A binder for this site on Lasiosphaeria ribosomal protein S6 faces mixed chemistry: aliphatic side chains lie among charged ones along a helix, and the neighboring strand presents polar backbone groups. Burying the former is favorable, whereas stripping water from charges and amides carries a cost.

Target sequence: MLYEVIGMVRQGNLNEVKELVLIAGKTVLQQGGVIRDIKNWGTFMLPSSASLNQVRHTRAHYFLMRYDASTKTHREVYRELARDPRVIRATGVTLGNNKLETLSKFGPMNWRRMD

Starting nanobody: QVQLVESGGGLVQAGGSLRLSCAASGNLSEILSMGWYRQTPGSQRELVATIGGDLSSGAGNTNYVDSVKGRFTISGDNAKNTVYLQMSSLKPEDTAVYYCNLQDFDTDPIDLVNYWGQGTQVTVSS

Predicted structure:
Amino acid sequence: MLYEVIGMVRQGNLNEVKELVLIAGKTVLQQGGVIRDIKNWGTFMLPSSASLNQVRHTRAHYFLMRYDASTKTHREVYRELARDPRVIRATGVTLGNNKLETLSKFGPMNWRRMD
Amino acid sequence: QVQLVESGGGLVQAGGSLRLSCAASGNLSEILSMGWYRQTPGSQRELVATIGGDLSSGAGNTNYVDSVKGRFTISGDNAKNTVYLQMSSLKPEDTAVYYCNLQDFDTDPIDLVNYWGQGTQVTVSS
Repeated sequence: MLYEVIGMVRQGNLNEVKELVLIAGKTVLQQGGVIRDIKNWGTFMLPSSASLNQVRHTRAHYFLMRYDASTKTHREVYRELARDPRVIRATGVTLGNNKLETLSKFGPMNWRRMD
Repeated sequence: QVQLVESGGGLVQAGGSLRLSCAASGNLSEILSMGWYRQTPGSQRELVATIGGDLSSGAGNTNYVDSVKGRFTISGDNAKNTVYLQMSSLKPEDTAVYYCNLQDFDTDPIDLVNYWGQGTQVTVSS
């Protein structure tokens, strides 16, 4: 089934975003999934401010991943991101959901590189 | 610019073996995975096998579609950015065009780039 996750990572260290994308991507691949897309949306305002490790954040570095996986794999990816101390917030949805399209309109919309 | 060069396809009798190889060259940032997909006319490309992260034989994360488990082995060579598919006990149902895939994680900007080979025909006769 096709899924999408959006990760909202604390600012200050781009390598943290790279590492989180790699962790999530490896989880998908290890369980027989297929990665369809990864996007770096950059820094945007959070819908509402959030605390992470007693620090208030109003902005986050957003990344997006789209992948084919089992429901079990998707839940694992979401849980790994949501539990990570560098992640302010994660959202995970099934592609084709109207809610997913709304979430996917944060930041630049570049769903696919085929070159 | 990245190029994938595939080799090893062909005609083989059922029960036979083939070894596919795919070498990547060009400006790669960080390989997330390499793998093999196959396609028959009128169908979507099907995952056959992937190897993630470390391409060294016996060290990477490998995945197989159930229909090829125990018959196909994916391996790689990090030094050559090359992946191999050892296909054994081939069946007529394995007949397809086999495509190499490489997923490169571009670190600037952070982006996934998929590269595909031209495809190599594998035909298994009964």

Numbering is sequential along each chain and follows no antibody scheme. All structures and binding outcomes were predicted by computation, and none was measured.

## Variant 1

The nanobody received glutamine in place of Thr107, aspartate in place of Ile110 and serine in place of Tyr115, all in CDR3. Thr107 had touched target Lys18, and Ile110 target Leu14, Val17, Lys18 and Asn40; Tyr115 had no consistent partner. Predicted affinity decreased, so the starting design stayed. No reliable pose emerged, possibly because a charge had entered a hydrophobic contact.

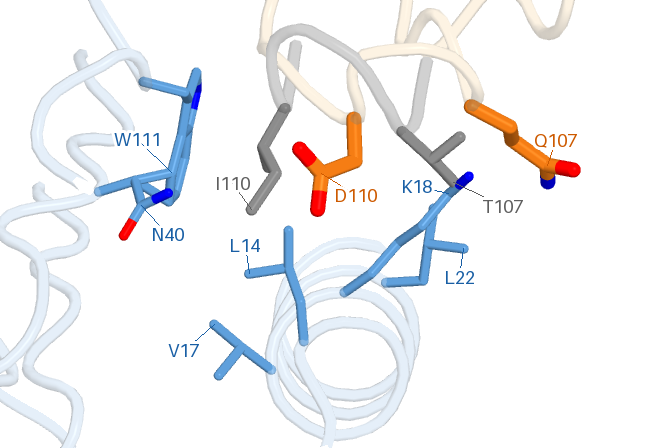
Mutations to Asp110 and Gln107 near target Leu14, Lys18 and Asn40, with old side chains gray, new ones orange and target residues blue. Here and below, any dashes link polar atoms that lie close in one sampled model; only those that persist from model to model count as bonds in the text.

## Variant 2

Leucine in place of Phe105 accompanied glutamate in place of Asp111, both in CDR3. Phe105 had contacted target Lys18, Val21, Leu22 and Ile38; Asp111 had formed a salt bridge with target Lys39, close to Asp37. The variant ranked higher and became the best design so far. In a shifted pose, Leu105 kept all but the Lys18 contact, while Glu111 only grazed Ile38. A better aliphatic fit or reduced repulsion from Asp37 may have outweighed the lost salt bridge.

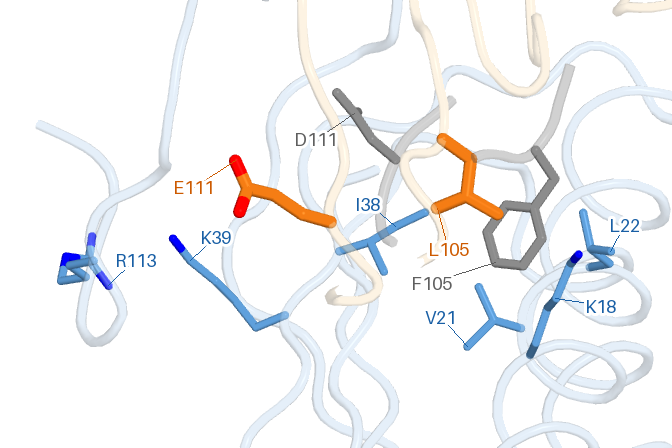
Mutations to Leu105 and Glu111 near target Val21, Leu22, Ile38 and Lys39.

## Variant 3

This variant had isoleucine in place of Leu32 (CDR1), leucine in place of Pro109 and tyrosine in place of Leu112 (both CDR3). Leu32 and Pro109 had only brushed the target, whereas Leu112 had rested on its Asp37 and Ile38. Computed binding fell sharply. The pose was uncertain; tyrosine may have been too bulky beside the strand.

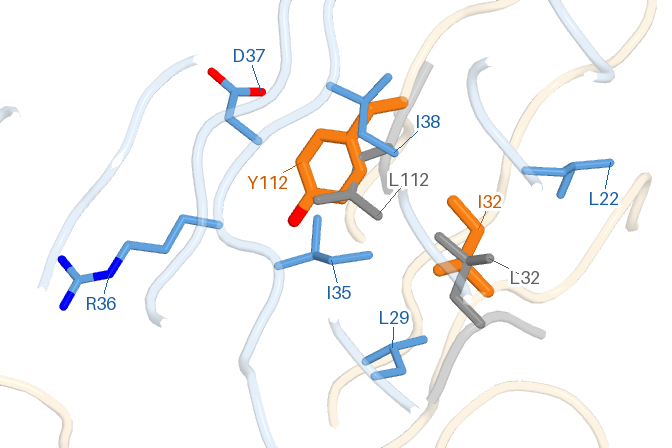
Mutations to Tyr112 and Ile32 near target Leu29, Asp37 and Ile38.

## Variant 4

Lysine was placed at Pro109, which had grazed target Asn40. Predicted affinity increased greatly, and the mutation was carried forward. The Lys109 backbone hydrogen-bonded to Asn40, and binder Ile110 gained contacts with target Leu14 and Val21. Removing proline's ring constraint probably let the loop settle more closely.

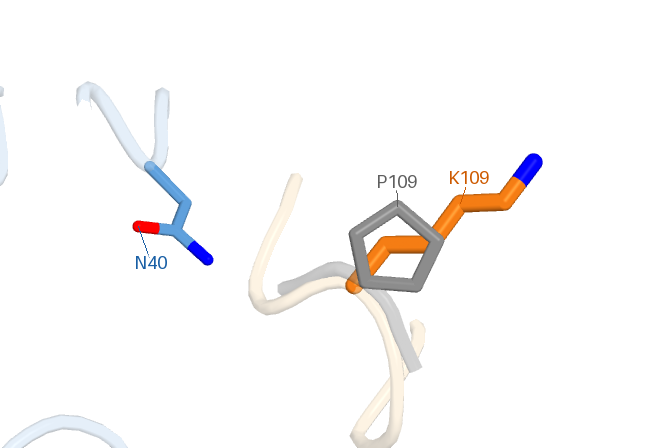
Lysine in place of Pro109, with target Asn40.

## Variant 5

Valine stood in place of Leu112, which had lain along target Ile35 to Ile38 and shared a backbone hydrogen bond with Ile38. The variant ranked lower. Val112 touched only Asp37 and Ile38 and lacked that bond, suggesting that the shorter side chain seated the loop less well.

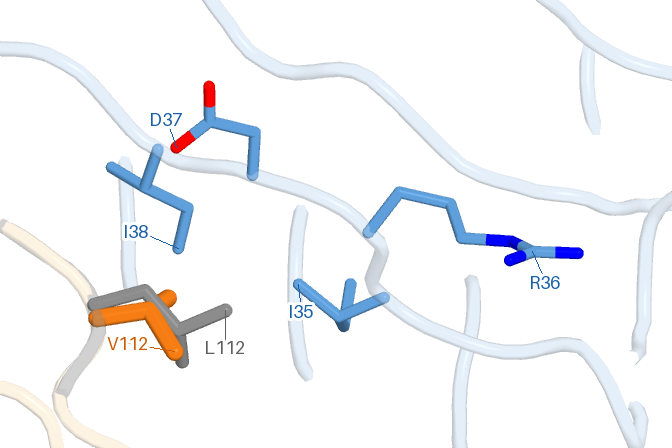
Valine in place of Leu112, with target Ile35 to Ile38.

## Variant 6

Asparagine was introduced in place of Leu105, a neighbor of target Val21, Leu22 and Ile38. Computed binding went down steeply. No dependable pose was found. Although similar to leucine in size, the amide would probably find few hydrogen-bond partners among these aliphatic side chains.

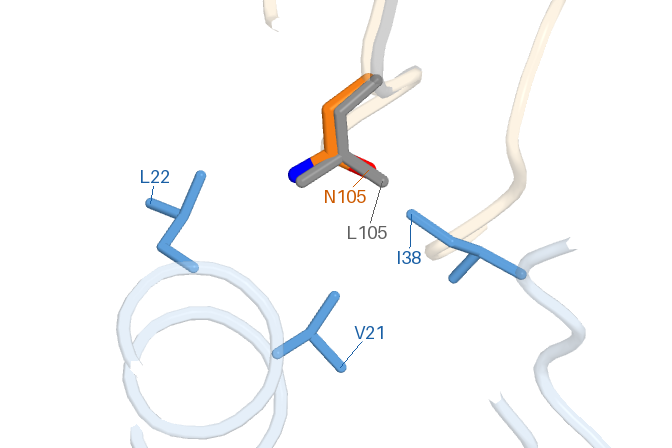
Asparagine in place of Leu105, with target Val21, Leu22 and Ile38.

## Variant 7

Glutamine appeared in place of Ile110, which had covered target Leu14, Val17, Lys18, Val21 and Asn40. A large decrease in predicted affinity followed. The pose shifted, and Gln110 kept only Asn40, to which it hydrogen-bonded. That bond apparently could not repay the lost packing against the helix.

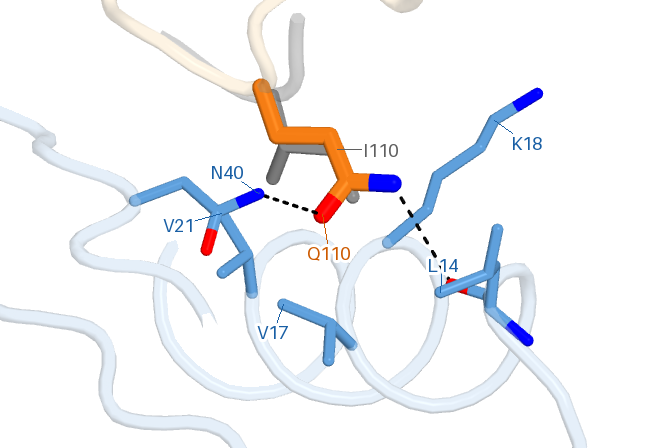
Glutamine in place of Ile110, with target Leu14, Val21 and Asn40.

## Variant 8

Leucine in place of Ile31 (CDR1) and serine in place of Gly53 (CDR2) joined arginine in place of Lys109. Only Lys109 had steadily engaged the target, bonding through its backbone to Asn40. Computed binding went up, making this the best design so far. Arg109 kept the bond and the other two still lacked steady partners, so the contacts did not explain the gain.

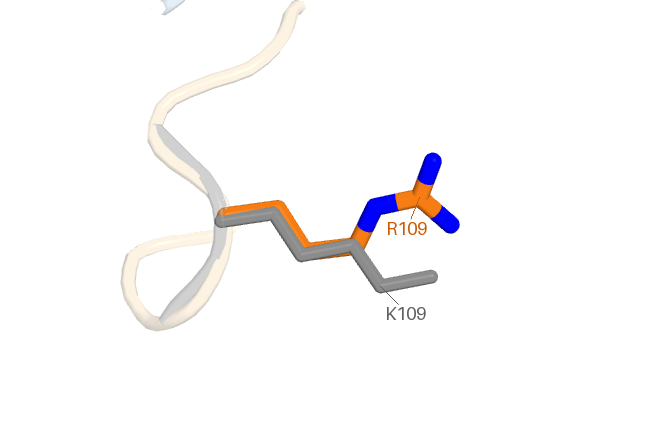
Arginine in place of Lys109, with no target residue near enough to draw.

## Variant 9

The mutations were phenylalanine in place of Leu32, glycine in place of Asp108 (CDR3) and valine in place of Ile110. The first two residues had made glancing contacts, while Ile110 had spanned the target's helix and Asn40. The variant ranked lower. It bound in a different modelled pose, with Val110 against target Lys18, Val21, Leu22 and Trp111, and no single mutation could be blamed.

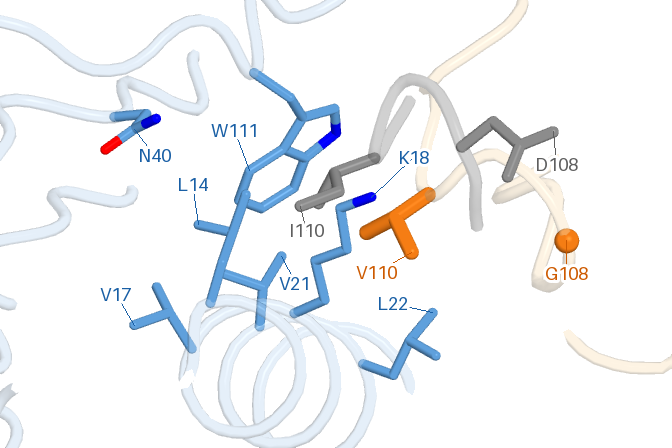
Mutations to Val110 and Gly108 near target Leu14, Lys18 and Trp111.

## Variant 10

Tyrosine was introduced in place of both Leu105, which had touched target Val21, Leu22 and Ile38, and Arg109, whose backbone had bonded to target Asn40. Predicted affinity decreased. Tyr109 retained that bond, but Tyr105 left Ile38 and hydrogen-bonded to the target's Lys18 backbone. The shifted pose also broke binder Leu112's backbone bond to Ile38, a plausible cost.

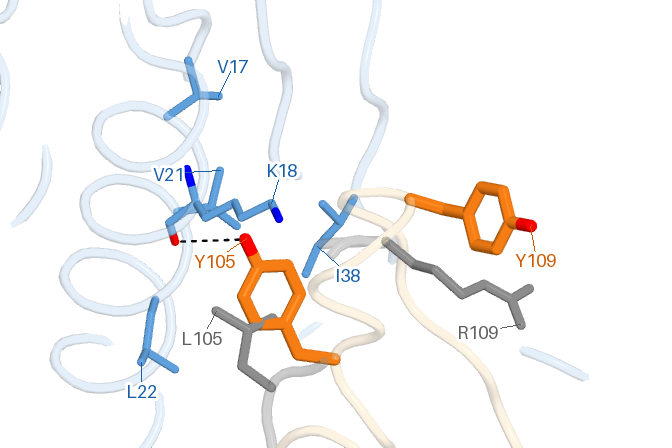
Mutations to Tyr105 and Tyr109 near target Lys18, Val21 and Ile38.

## Variant 11

Arginine in place of Asp108, which had skimmed target Leu14, was paired with leucine in place of Ile110, which had lain against the helix and Asn40. The ranking was essentially unchanged, and neither mutation was retained. Arg108 had no steady partner, and Leu110 lost only target Val21, suggesting that a similarly sized aliphatic group could serve.

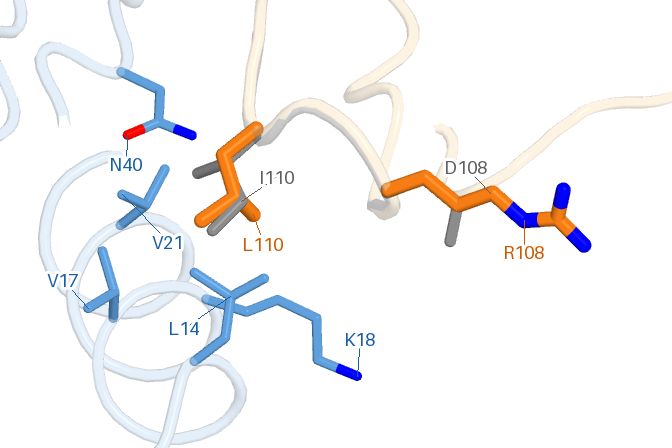
Mutations to Leu110 and Arg108 near target Leu14, Val17 and Val21.

## Variant 12

Glutamine in place of Leu32 came with alanine in place of Arg109. Leu32 had lightly touched target Leu22, Leu29, Ile35 and Ile38; Arg109 had bonded to target Asn40. The variant ranked far lower. Neither new residue held a contact, and the shifted pose separated binder Leu105 from target Val21. Either mutation might have unsettled the loops.

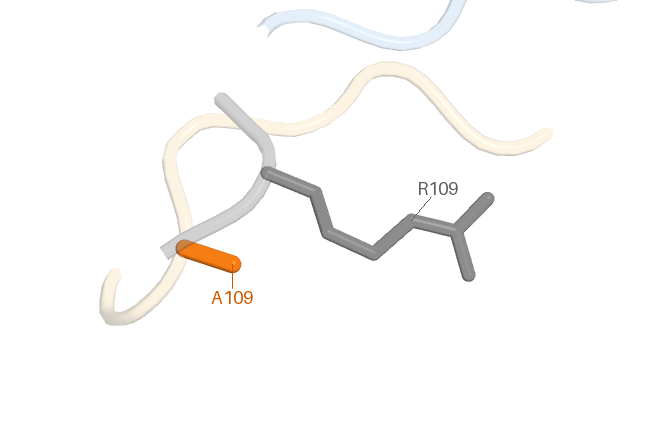
Alanine in place of Arg109, with no target residue near enough to draw.

## Variant 13

CDR3 received tryptophan in place of Gln103, which had hydrogen-bonded to the target's Ile35 backbone. Computed binding went down. Trp103 met target Leu29 and Met109 in a different pose, probably because the bulky indole could not reproduce the amide's bond.

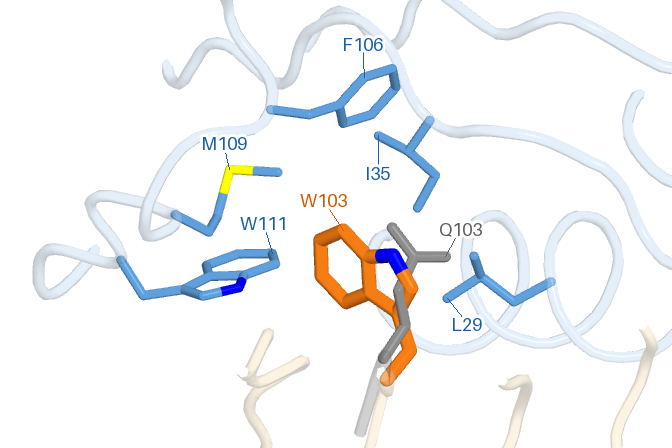
Tryptophan in place of Gln103, with target Leu29, Ile35 and Met109 and the old binder superposed on the new pose.

## Variant 14

This variant carried phenylalanine in place of Leu105, isoleucine in place of Arg109 and valine in place of Ile110. Leu105 and Ile110 had both met the target helix, and Arg109 had bonded to target Asn40. Predicted affinity declined. Phe105 added target Lys18 and Ile109 kept the backbone bond, but Val110 lost target Val17 and Val21, perhaps for lack of reach.

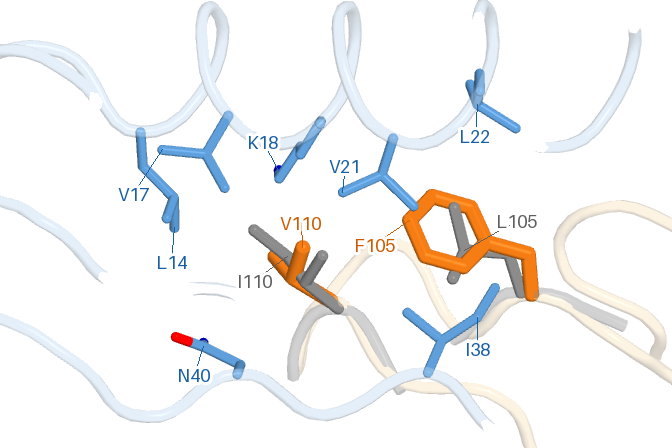
Mutations to Val110 and Phe105 near target Val17, Lys18 and Val21.

## Variant 15

CDR1 received tyrosine in place of Ser33, which had rested on target Leu29. Computed binding dropped markedly. Tyr33 also reached target Val34, but the pose shifted and framework Asn63 lost its hydrogen bond to the target's Gly32 backbone. The ring probably needed more room than was available.

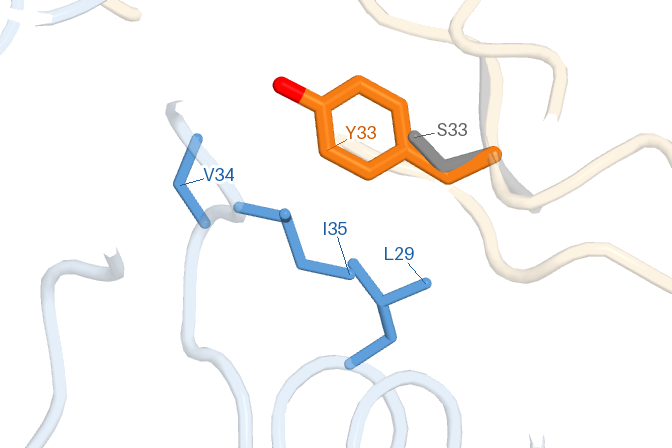
Tyrosine in place of Ser33, with target Leu29 and Val34 and the old binder superposed on the new pose.

## Variant 16

Arginine in place of Glu30 (CDR1) was combined with asparagine in place of Ser57 (CDR2) and arginine in place of Asp108. Glu30 had contacted target Leu22, Asp108 had grazed target Leu14, and Ser57 had no steady partner. Predicted affinity stayed about level, and the variant was not kept. These contacts were unchanged, suggesting little dependence on charge here.

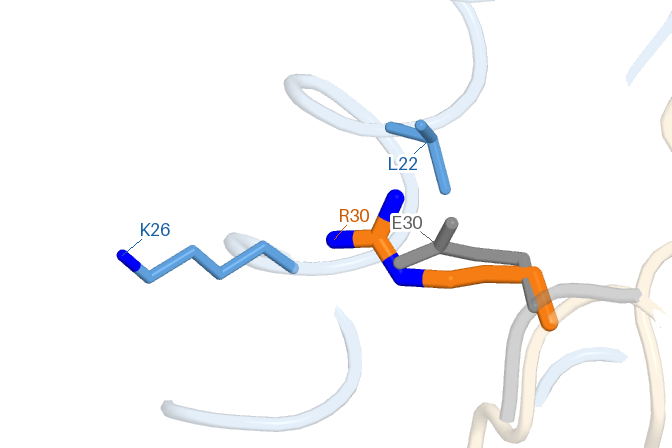
Arginine in place of Glu30, with target Leu22 and Lys26.

## Variant 17

Histidine in place of Ile110 and valine in place of Leu112 altered residues lying on the target's helix and strand, respectively. The variant ranked much lower. No pose could be assigned confidently. A polar ring against the helix may have compounded the penalty seen with Val112 alone.

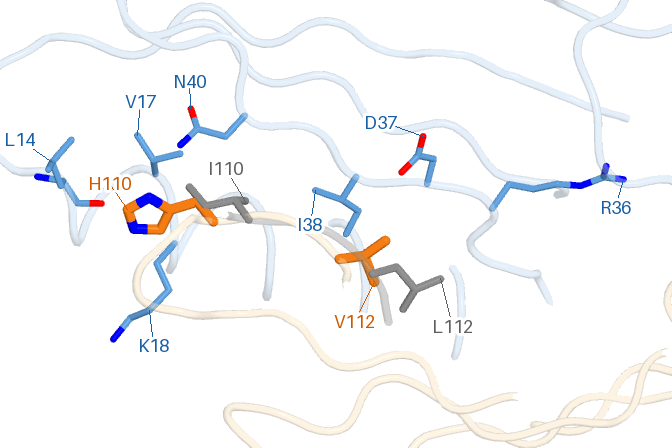
Mutations to His110 and Val112 near target Leu14, Val17 and Ile38.

## Variant 18

Asparagine stood in place of Glu30, which had leaned on target Leu22. Computed binding went down. Asn30 still touched Leu22, so the contacts offered no explanation, although a preference for longer side chains would also fit the tolerated arginine.

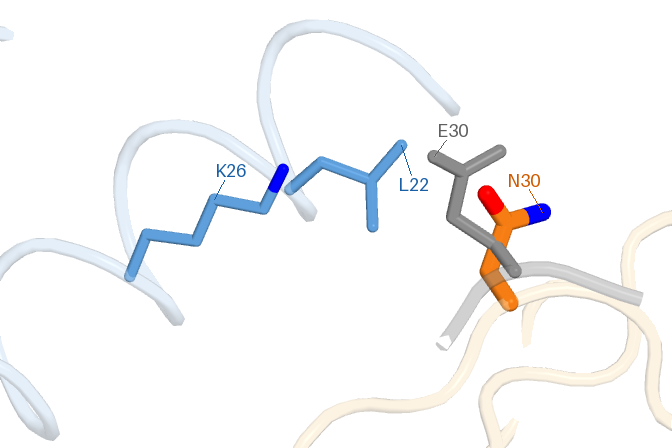
Asparagine in place of Glu30, with target Leu22 and Lys26.

## Overall best design

Variant 8 was the best overall and ranked far higher than the start, from which it differed by Leu31, Ser53, Leu105, Arg109 and Glu111.

Final sequence: QVQLVESGGGLVQAGGSLRLSCAASGNLSELLSMGWYRQTPGSQRELVATIGSDLSSGAGNTNYVDSVKGRFTISGDNAKNTVYLQMSSLKPEDTAVYYCNLQDLDTDRIELVNYWGQGTQVTVSS

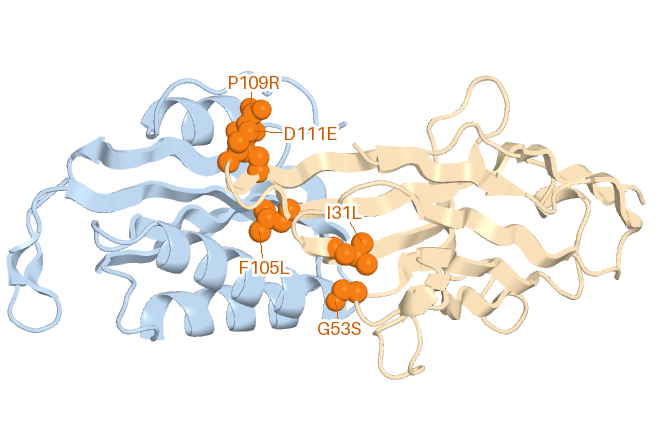
The final complex, with the target pale blue, the binder pale orange and mutated side chains as orange spheres.

The predictions favored an interface carried by three aliphatic CDR3 residues: leucine at 105 against target Val21, Leu22 and Ile38; isoleucine, or perhaps leucine, at 110 against the helix around target Leu14 and Val17; and leucine at 112 along the strand. Hydrogen bonds from binder Gln103 and the backbones of 109 and 112 secured target Ile35, Asn40 and Ile38, respectively. Lysine or arginine at 109 was preferred to proline, as was a small residue at 33. The predictions argued against polar side chains at 105 and 110, valine at 112 and possibly 110, and large aromatic rings at 33 and 103.